User: What surface does this minibinder cover on its target, a secreted pili protein from Nostocales?

Target sequence: MNGQKLLLISGTIITSNLLISPALCQCSVSSTSVIFGNYDVFSNTPTTSTGSITYDCSAASPTPTLITIDLSPGNSAAYNARELRSINDVINYNLYLDAGGQFIWGNGTNSQHYTSSNLSATVTIYGIIPARQNVKVGNYTDSITATINF

Starting binder: DKIRIEFYAKAELGPEEFMIKLLEALDKVETLEELEFIYRVFKNKKDVLPPEFNELVERLYREIKARLEAQ

Predicted starting complex, target first:
Amino acid sequence: MNGQKLLLISGTIITSNLLISPALCQCSVSSTSVIFGNYDVFSNTPTTSTGSITYDCSAASPTPTLITIDLSPGNSAAYNARELRSINDVINYNLYLDAGGQFIWGNGTNSQHYTSSNLSATVTIYGIIPARQNVKVGNYTDSITATINF
Amino acid sequence: DKIRIEFYAKAELGPEEFMIKLLEALDKVETLEELEFIYRVFKNKKDVLPPEFNELVERLYREIKARLEAQ
């Protein structure tokens, strides 16, 4: 039973120490879920809602000079055509930096992204579901990854 | 650093509310494109609606379409 006396315990300790430092020097980030409520297929007006991302990089080292926040495209893989998905259907929607829906919030390529020199902020996500989509009854969701860069 | 954000919507009208809203939409329709959209929404649901209501909608559709085409 000799060969693997298993100095493995030593290796485990070393790896644990190496993983601690980066997390202690990073930004904190949190968000709200975004609930659009009921989508009325007969409405002539878009269905809108908001959410937020709150970040605090004030303890980050070195001190950031520029913060960006990217949003992923979600289920559709297309920034200009995001989808909320149910078992039986999809609803087209998008996410914007502005309430008027002029600036799609994505990754800065074929879309915009949040950029700021502020070390902390709460940033509004504007969600818009266009009117007049003939969709089936259901619960529709999308999952978006937000990435803070600094 | 990454977080996941969930986005939710619900499309849910019971049969009674659906029927009320459908008739309201037909009353307000101003273009053929709007009428055809409303009619497609109706067709997706007609199997769970009362037959008498479905007959009313079919008549209203024909009457409204004729008026809009005459414009």

Expert: The binder lays its first strand between target strands, pairing with the backbone around Val34 on one side and from Gly138 to Ile148 on the other. Its helices cover target loops bearing Phe42 and Arg132. All structures are computed, and each effect comes from comparing predicted interfaces, not from measurement. Each step edits the best binder so far, the parent sequence.

User: The first step is Arg4Ile, Ile5Val and Phe18Tyr. In the strand, Arg4 hydrogen-bonds to target Ser143 and Ile5 packs against Ser31 and Ile53; helical Phe18 touches target Phe42. What happens?

Expert: The combination is predicted to be damaging. Ile4 rests on target Thr145 and Tyr18 stays on Phe42, but the shorter Val5 keeps only its backbone bond. That lost packing may contribute.

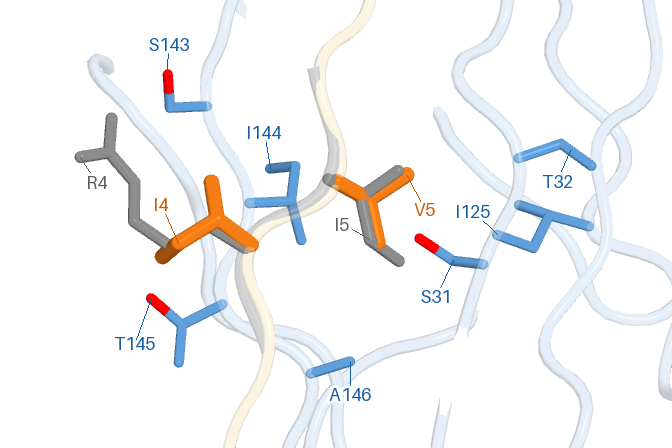
Ile5Val and Arg4Ile near target Ser31, Ser143 and Thr145, with old side chains gray, new ones orange and target residues blue. Only one of the repeated predictions is pictured each time, with dashes for its possible hydrogen bonds; the text goes by what most predictions agree on, which may be fewer bonds.

User: What about Phe18Tyr with Glu6Lys? The strand's Glu6 hydrogen-bonds to target Ser143.

Expert: This pair is predicted to be harmful. Lys6 still touches Ser143 but loses the hydrogen bond, a possible cost, while Tyr18 keeps its contact.

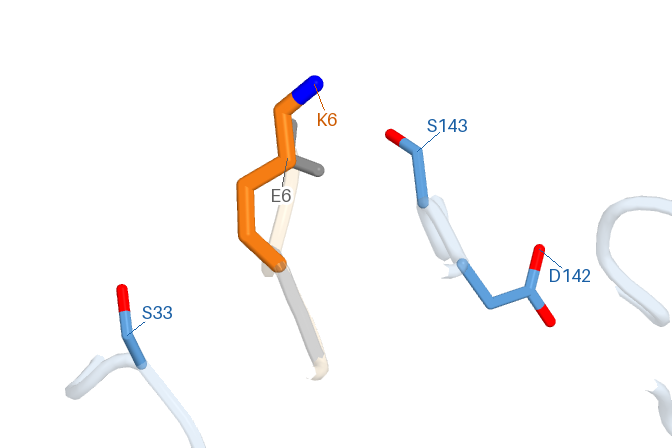
Glu6Lys beside target Ser33, Asp142 and Ser143.

User: And Asp1Glu with Tyr8Phe? Asp1 pairs with target Ile148's backbone; Tyr8 pairs with Val34 and Phe36 and leans on Thr141.

Expert: They are predicted to be tolerated, though the parent sequence stays. All those contacts persist, suggesting the tyrosine hydroxyl adds little.

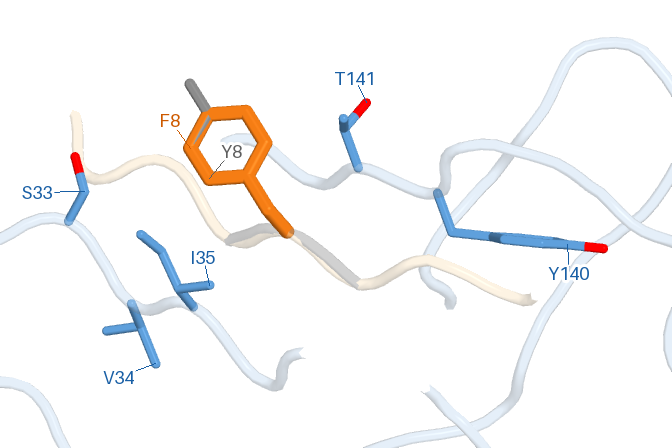
Tyr8Phe near target Val34, Ile35 and Thr141.

User: Next come Phe18Tyr, Glu34Leu and Lys45Arg. In the second helix, Glu34 forms a salt bridge with target Arg132, and Lys45 grazes Val137.

Expert: These are predicted to be harmless, without a gain. Leu34 packs against Arg132, and the other contacts are unchanged. The salt bridge seems dispensable, and Tyr18 looks less responsible for the earlier setbacks.

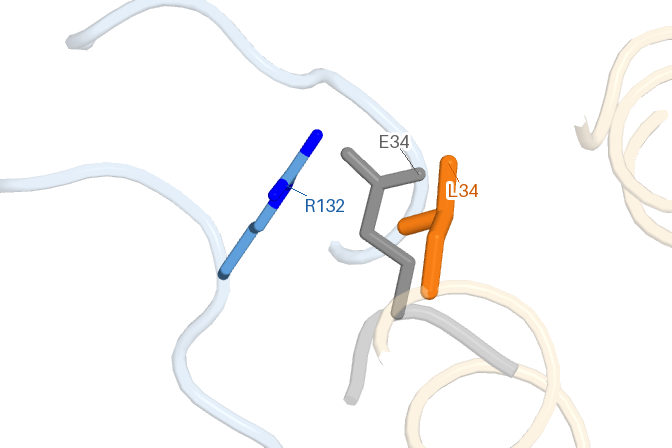
Glu34Leu beside target Arg132.

User: How about Arg4Phe, Phe7Leu and Asn44Trp? Arg4 bonds to target Ser143, Phe7 sits among Val34, Phe36, Tyr93, Leu95 and Ile144, and Asn44 brushes Asn134.

Expert: That design is expected to be a weaker binder. Phe4 hardly reaches the target, and Leu7 loses Phe36, although Trp44 packs against Asn134 and Lys136. Leucine may fill the hydrophobic pocket less well than a ring.

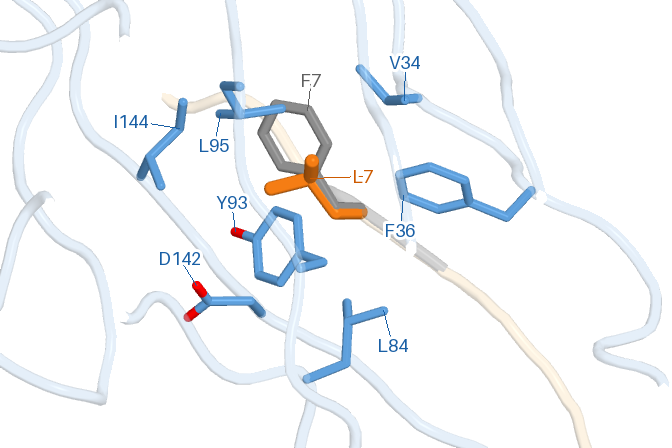
Phe7Leu among target Val34, Phe36, Tyr93, Leu95 and Ile144.

User: Take Ile3Phe, Ile5Met and Ala25Gly. Ile3 touches target Val29, Ser30, Ser31 and Ala146, Ile5 touches Ser31 and Ile53, and Ala25 meets Phe42.

Expert: Together they are predicted to be damaging. Phe3 trades target Ser30 for Ile53, Met5 adds Ile125, and Gly25 loses contact. Binder Glu6 also loses its backbone bond to target Val34. Bulkier side chains may disturb the strand, or glycine may loosen the helix.

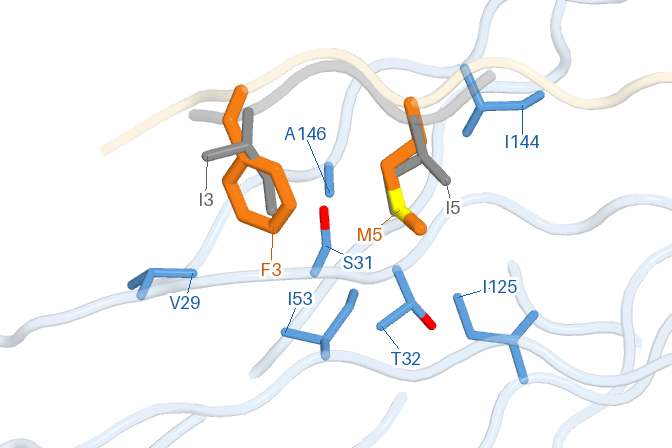
Ile5Met and Ile3Phe near target Val29, Ser31, Ile53 and Ile125.

User: What do Arg4Asp and Lys10Glu do? Arg4 bonds to target Ser143, and Lys10 pairs with the backbone of Gly37 and Tyr39.

Expert: Both charge reversals together are predicted to be tolerated, but are not kept. Asp4 hydrogen-bonds to target Thr145 instead, and Glu10 preserves the pairing, which probably depends little on charge.

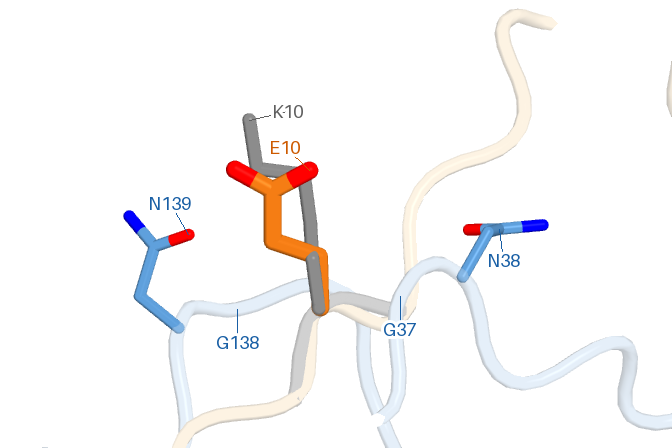
Lys10Glu near target Gly37, Asn38 and Asn139.

User: Now Lys21Glu and Val41Ala. Binder Lys21 forms a salt bridge with target Asp40 and touches Phe42; binder Val41 touches target Phe42 and Asn134.

Expert: This step is predicted to be severely harmful. No reliable pose emerges, so new contacts cannot be described. Glutamate could repel Asp40, and alanine could leave Phe42 poorly covered.

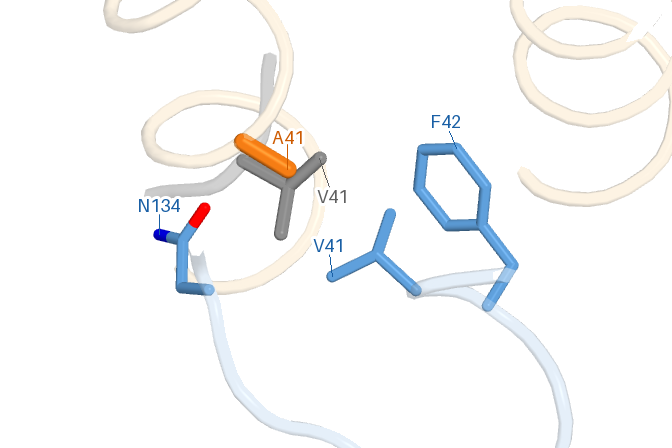
Binder edit Val41Ala near target Val41, Phe42 and Asn134.

User: And Glu6Gln, Lys10Gln and Val41Met? The old residues meet target Ser143, the Gly37 and Tyr39 backbone, and Phe42 and Asn134, respectively.

Expert: A weaker binder is expected. Gln6 keeps its bonds, Gln10 adds one to target Asn139, and Met41 adds target Val41, while binder Glu34 stops packing against Arg132. These contacts offer no clear explanation.

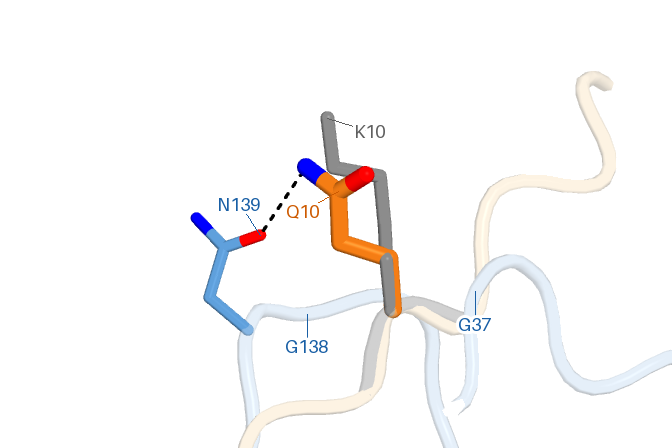
Lys10Gln near target Gly37, Gly138 and Asn139.

User: What of Asp1Ser and Ala11Gln? Both old residues make only backbone bonds, to target Ile148 and Gly138 respectively.

Expert: The pair is predicted to be harmless, and the parent sequence stands. Both bonds survive, and Gln11 reaches target Val41, Val135 and Val137, hydrogen-bonding to Val135's backbone. Reduced packing at target Asp40 and Arg132 may offset that.

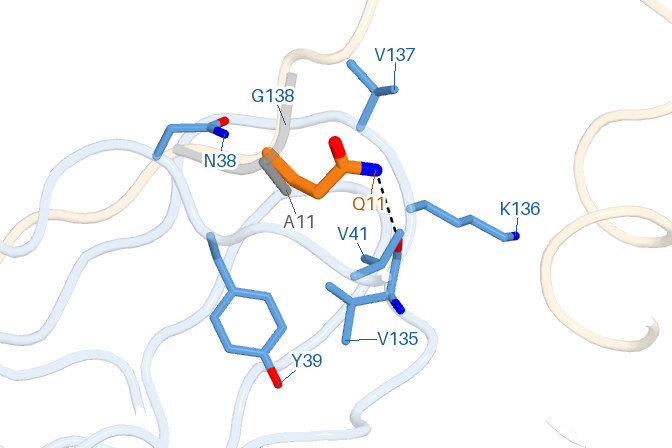
Ala11Gln near target Val41, Val135 and Val137.

User: Consider Lys10Ser, Asn44Ser and Lys45Val. Lys10 pairs with target Gly37 and Tyr39, while Asn44 and Lys45 only skim Asn134 and Val137.

Expert: This set is predicted to be advantageous and becomes the parent sequence. Ser10 keeps the pairing, Ser44 still skims Asn134, and Val45 has no consistent partner. The contacts do not account for the gain.

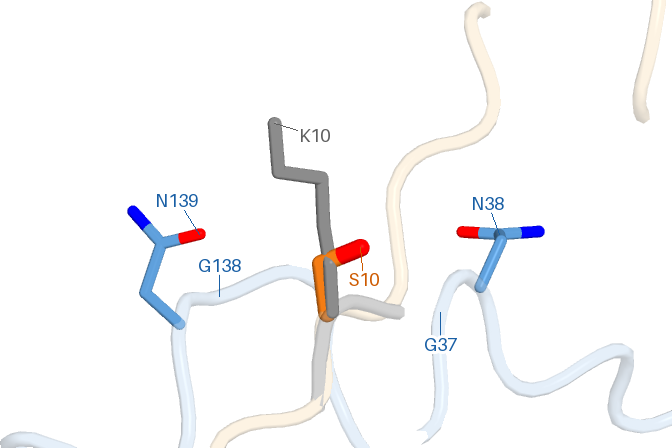
Lys10Ser near target Gly37, Asn38 and Asn139.

User: Then Ile3Val, Glu12Phe and Leu22Phe? Ile3 lies against target Val29, Ser30, Ser31 and Ala146, Glu12's backbone bonds to Asn38, and Leu22 touches Phe42.

Expert: The result is expected to be a much weaker binder. Val3 loses packing with target Ala146, Phe12 adds Val137 and Asn139, and Phe22 stays on Phe42. The new rings might fit poorly, but neither is tested alone.

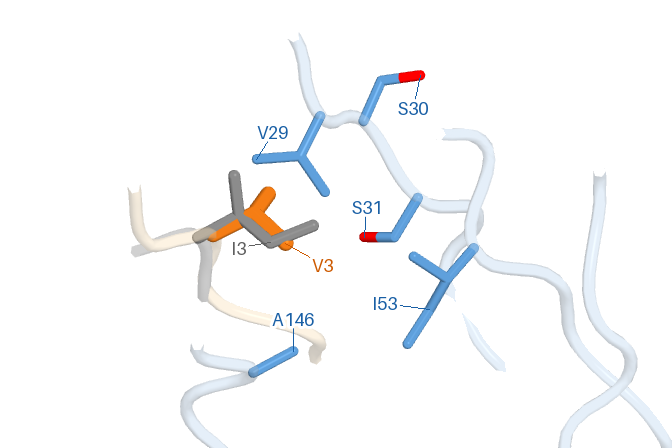
Ile3Val near target Val29, Ser30, Ser31 and Ala146.

User: How do Asp1Met and Val45Lys fare? Asp1 has just its backbone bond to target Ile148, and Val45 has no regular contact.

Expert: They are predicted to be helpful, and both carry forward. Met1 adds packing against target Cys27 and Val29, while the restored Lys45 grazes Val137. Hydrophobic cover is a plausible reason, since glutamate and serine at position 1 came with no gain.

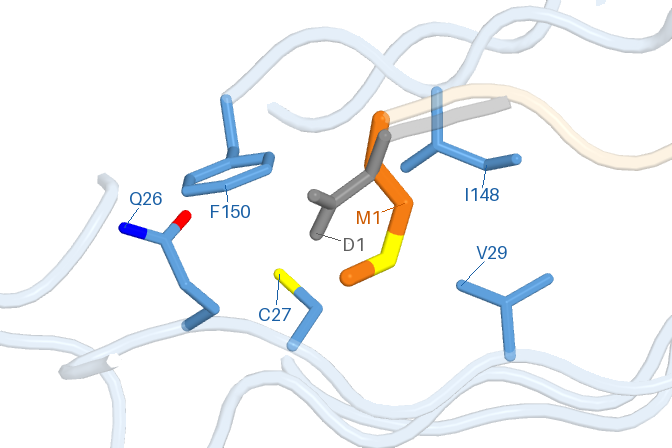
Asp1Met near target Cys27, Val29 and Ile148.

User: Next are Glu12Gln and Phe37Met. Glu12's backbone bonds to target Asn38; Phe37, in the second helix, spans target Val41, Arg132, Gln133 and Asn134.

Expert: These are predicted to be very damaging. Gln12 gains hydrogen bonds to target Gly138 and Asn139, but Met37 retains only Arg132, and binder Glu34 loses its salt bridge. A flexible chain may be a poor substitute for the broad ring.

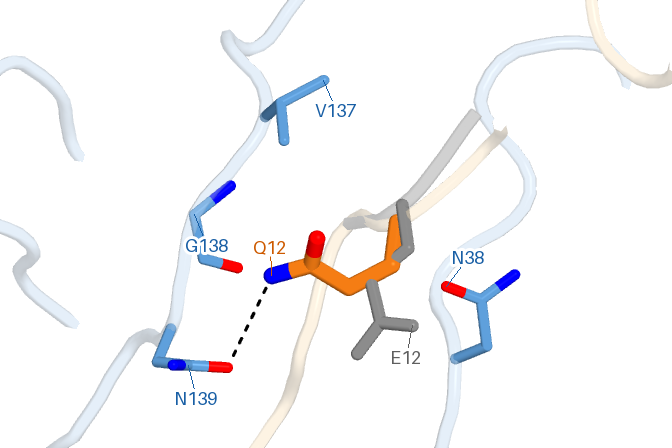
Glu12Gln near target Asn38, Gly138 and Asn139.

User: Suppose Phe37Met comes with Ile3Val instead, where Ile3 now touches target Val29, Ser30 and Ala146?

Expert: Again, a far weaker binder is expected. Val3 packs against target Val29 and Ser31, and Met37 once more holds only Arg132. The shared edit casts suspicion on Phe37Met.

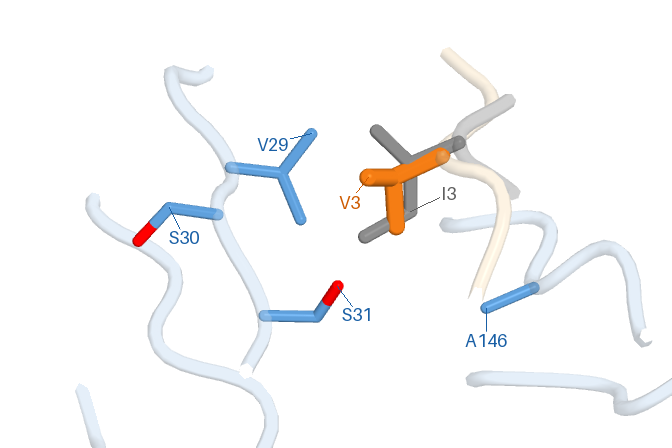
Ile3Val beside target Val29, Ser30, Ser31 and Ala146.

User: And Ile3Val, from the same contacts, with Ala11Ser? Ala11 pairs with target Gly138.

Expert: This combination is predicted to be tolerated, leaving the parent sequence in place. Val3 packs only against target Val29, and Ser11 keeps the pairing. Valine thus seems acceptable, pointing to its companion edits in the earlier large losses.

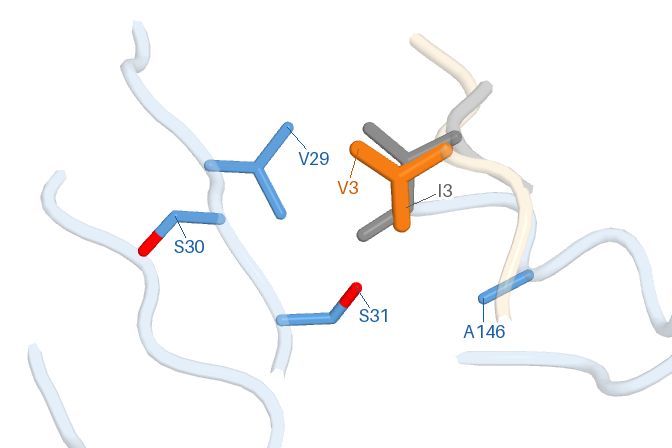
Ile3Val with target Val29, Ser30, Ser31 and Ala146.

User: What about Arg4Glu and Ser10Lys? Arg4 now hydrogen-bonds to target Ser143 and Thr145, and Ser10 pairs with Gly37 and Tyr39.

Expert: The pair is predicted to be highly advantageous and becomes the parent sequence. The strand slides by two residues. Glu4 packs against target Thr145 and Thr147, the restored Lys10 pairs with Val34 and Phe36 and touches Ile35 and Thr141, and Met1 pairs with Phe150. The longer pairing probably helps, though neither edit earns sole credit.

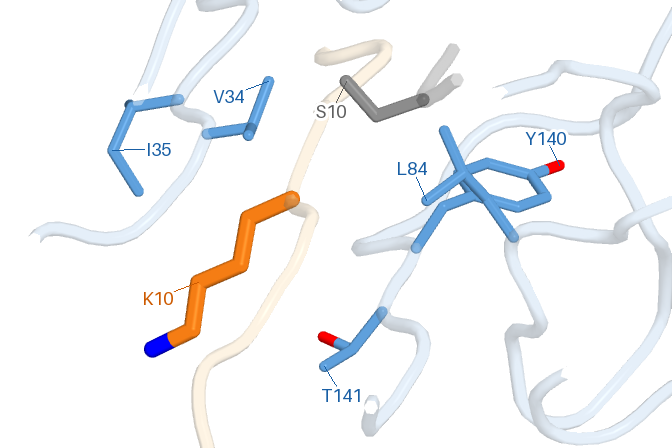
Ser10Lys near target Val34, Ile35 and Thr141, with the previous binder superimposed on the new pose.

User: And Glu4Leu with Glu12Asp? Glu4 rests on target Thr145 and Thr147, and Glu12 now pairs with Gly37 and Tyr39.

Expert: They are predicted to be strongly harmful. Leu4 makes only glancing contact, Asp12 touches target Val137 without the pairing, and Met1 returns from Phe150 to Ile148. The strand appears to slip back, undoing the favorable alignment.

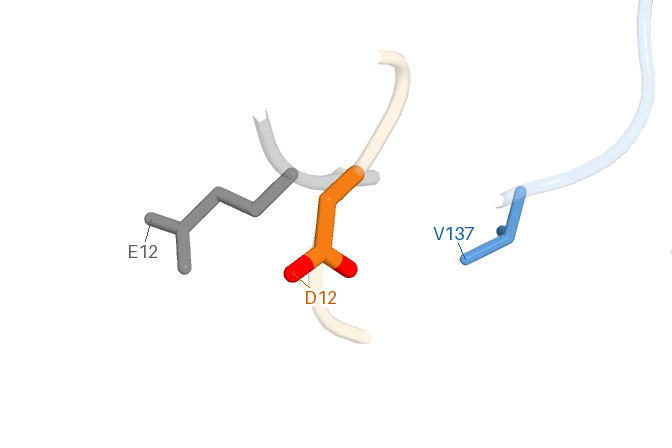
Glu12Asp near target Val137, with the previous binder superimposed on the new pose.

User: Which design comes out best overall?

Expert: The one from the Arg4Glu and Ser10Lys step. It differs from the start by Asp1Met, Arg4Glu and Asn44Ser, and is expected to be a much stronger binder, with a confidently modelled interface.

Final sequence: MKIEIEFYAKAELGPEEFMIKLLEALDKVETLEELEFIYRVFKSKKDVLPPEFNELVERLYREIKARLEAQ

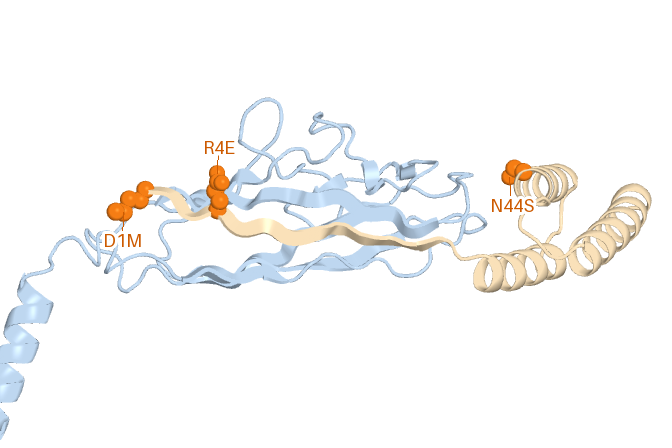
The final complex, target pale blue and binder pale orange, with side chains that differ from the start as orange spheres.

User: What does this target want from a binder?

Expert: The predictions favor a strand paired all the way from target Gly138 to Phe150. Hydrophobic binder residues line it: Met1 and Ile3 at target Phe150, Ile5 at Val29, Phe7 among Leu71, Leu95, Ile125 and Ile144, and Leu13 against Val135 and Val137. Glu4, Lys10 and Glu12 accompany this alignment, and Glu6 hydrogen-bonds to target Ser143.

On the helices, they favor nonpolar Phe18, Leu22, Ala25 and Val41 around target Phe42, positive Lys21 near Asp40, aromatic Phe37 against Arg132, and polar Ser44 and Lys45 bonding to Asn134.

They argue most against Phe37Met, Lys21Glu with Val41Ala, and Glu4Leu with Glu12Asp. Every replacement of binder Glu12 also accompanies a large predicted loss, although always alongside other edits.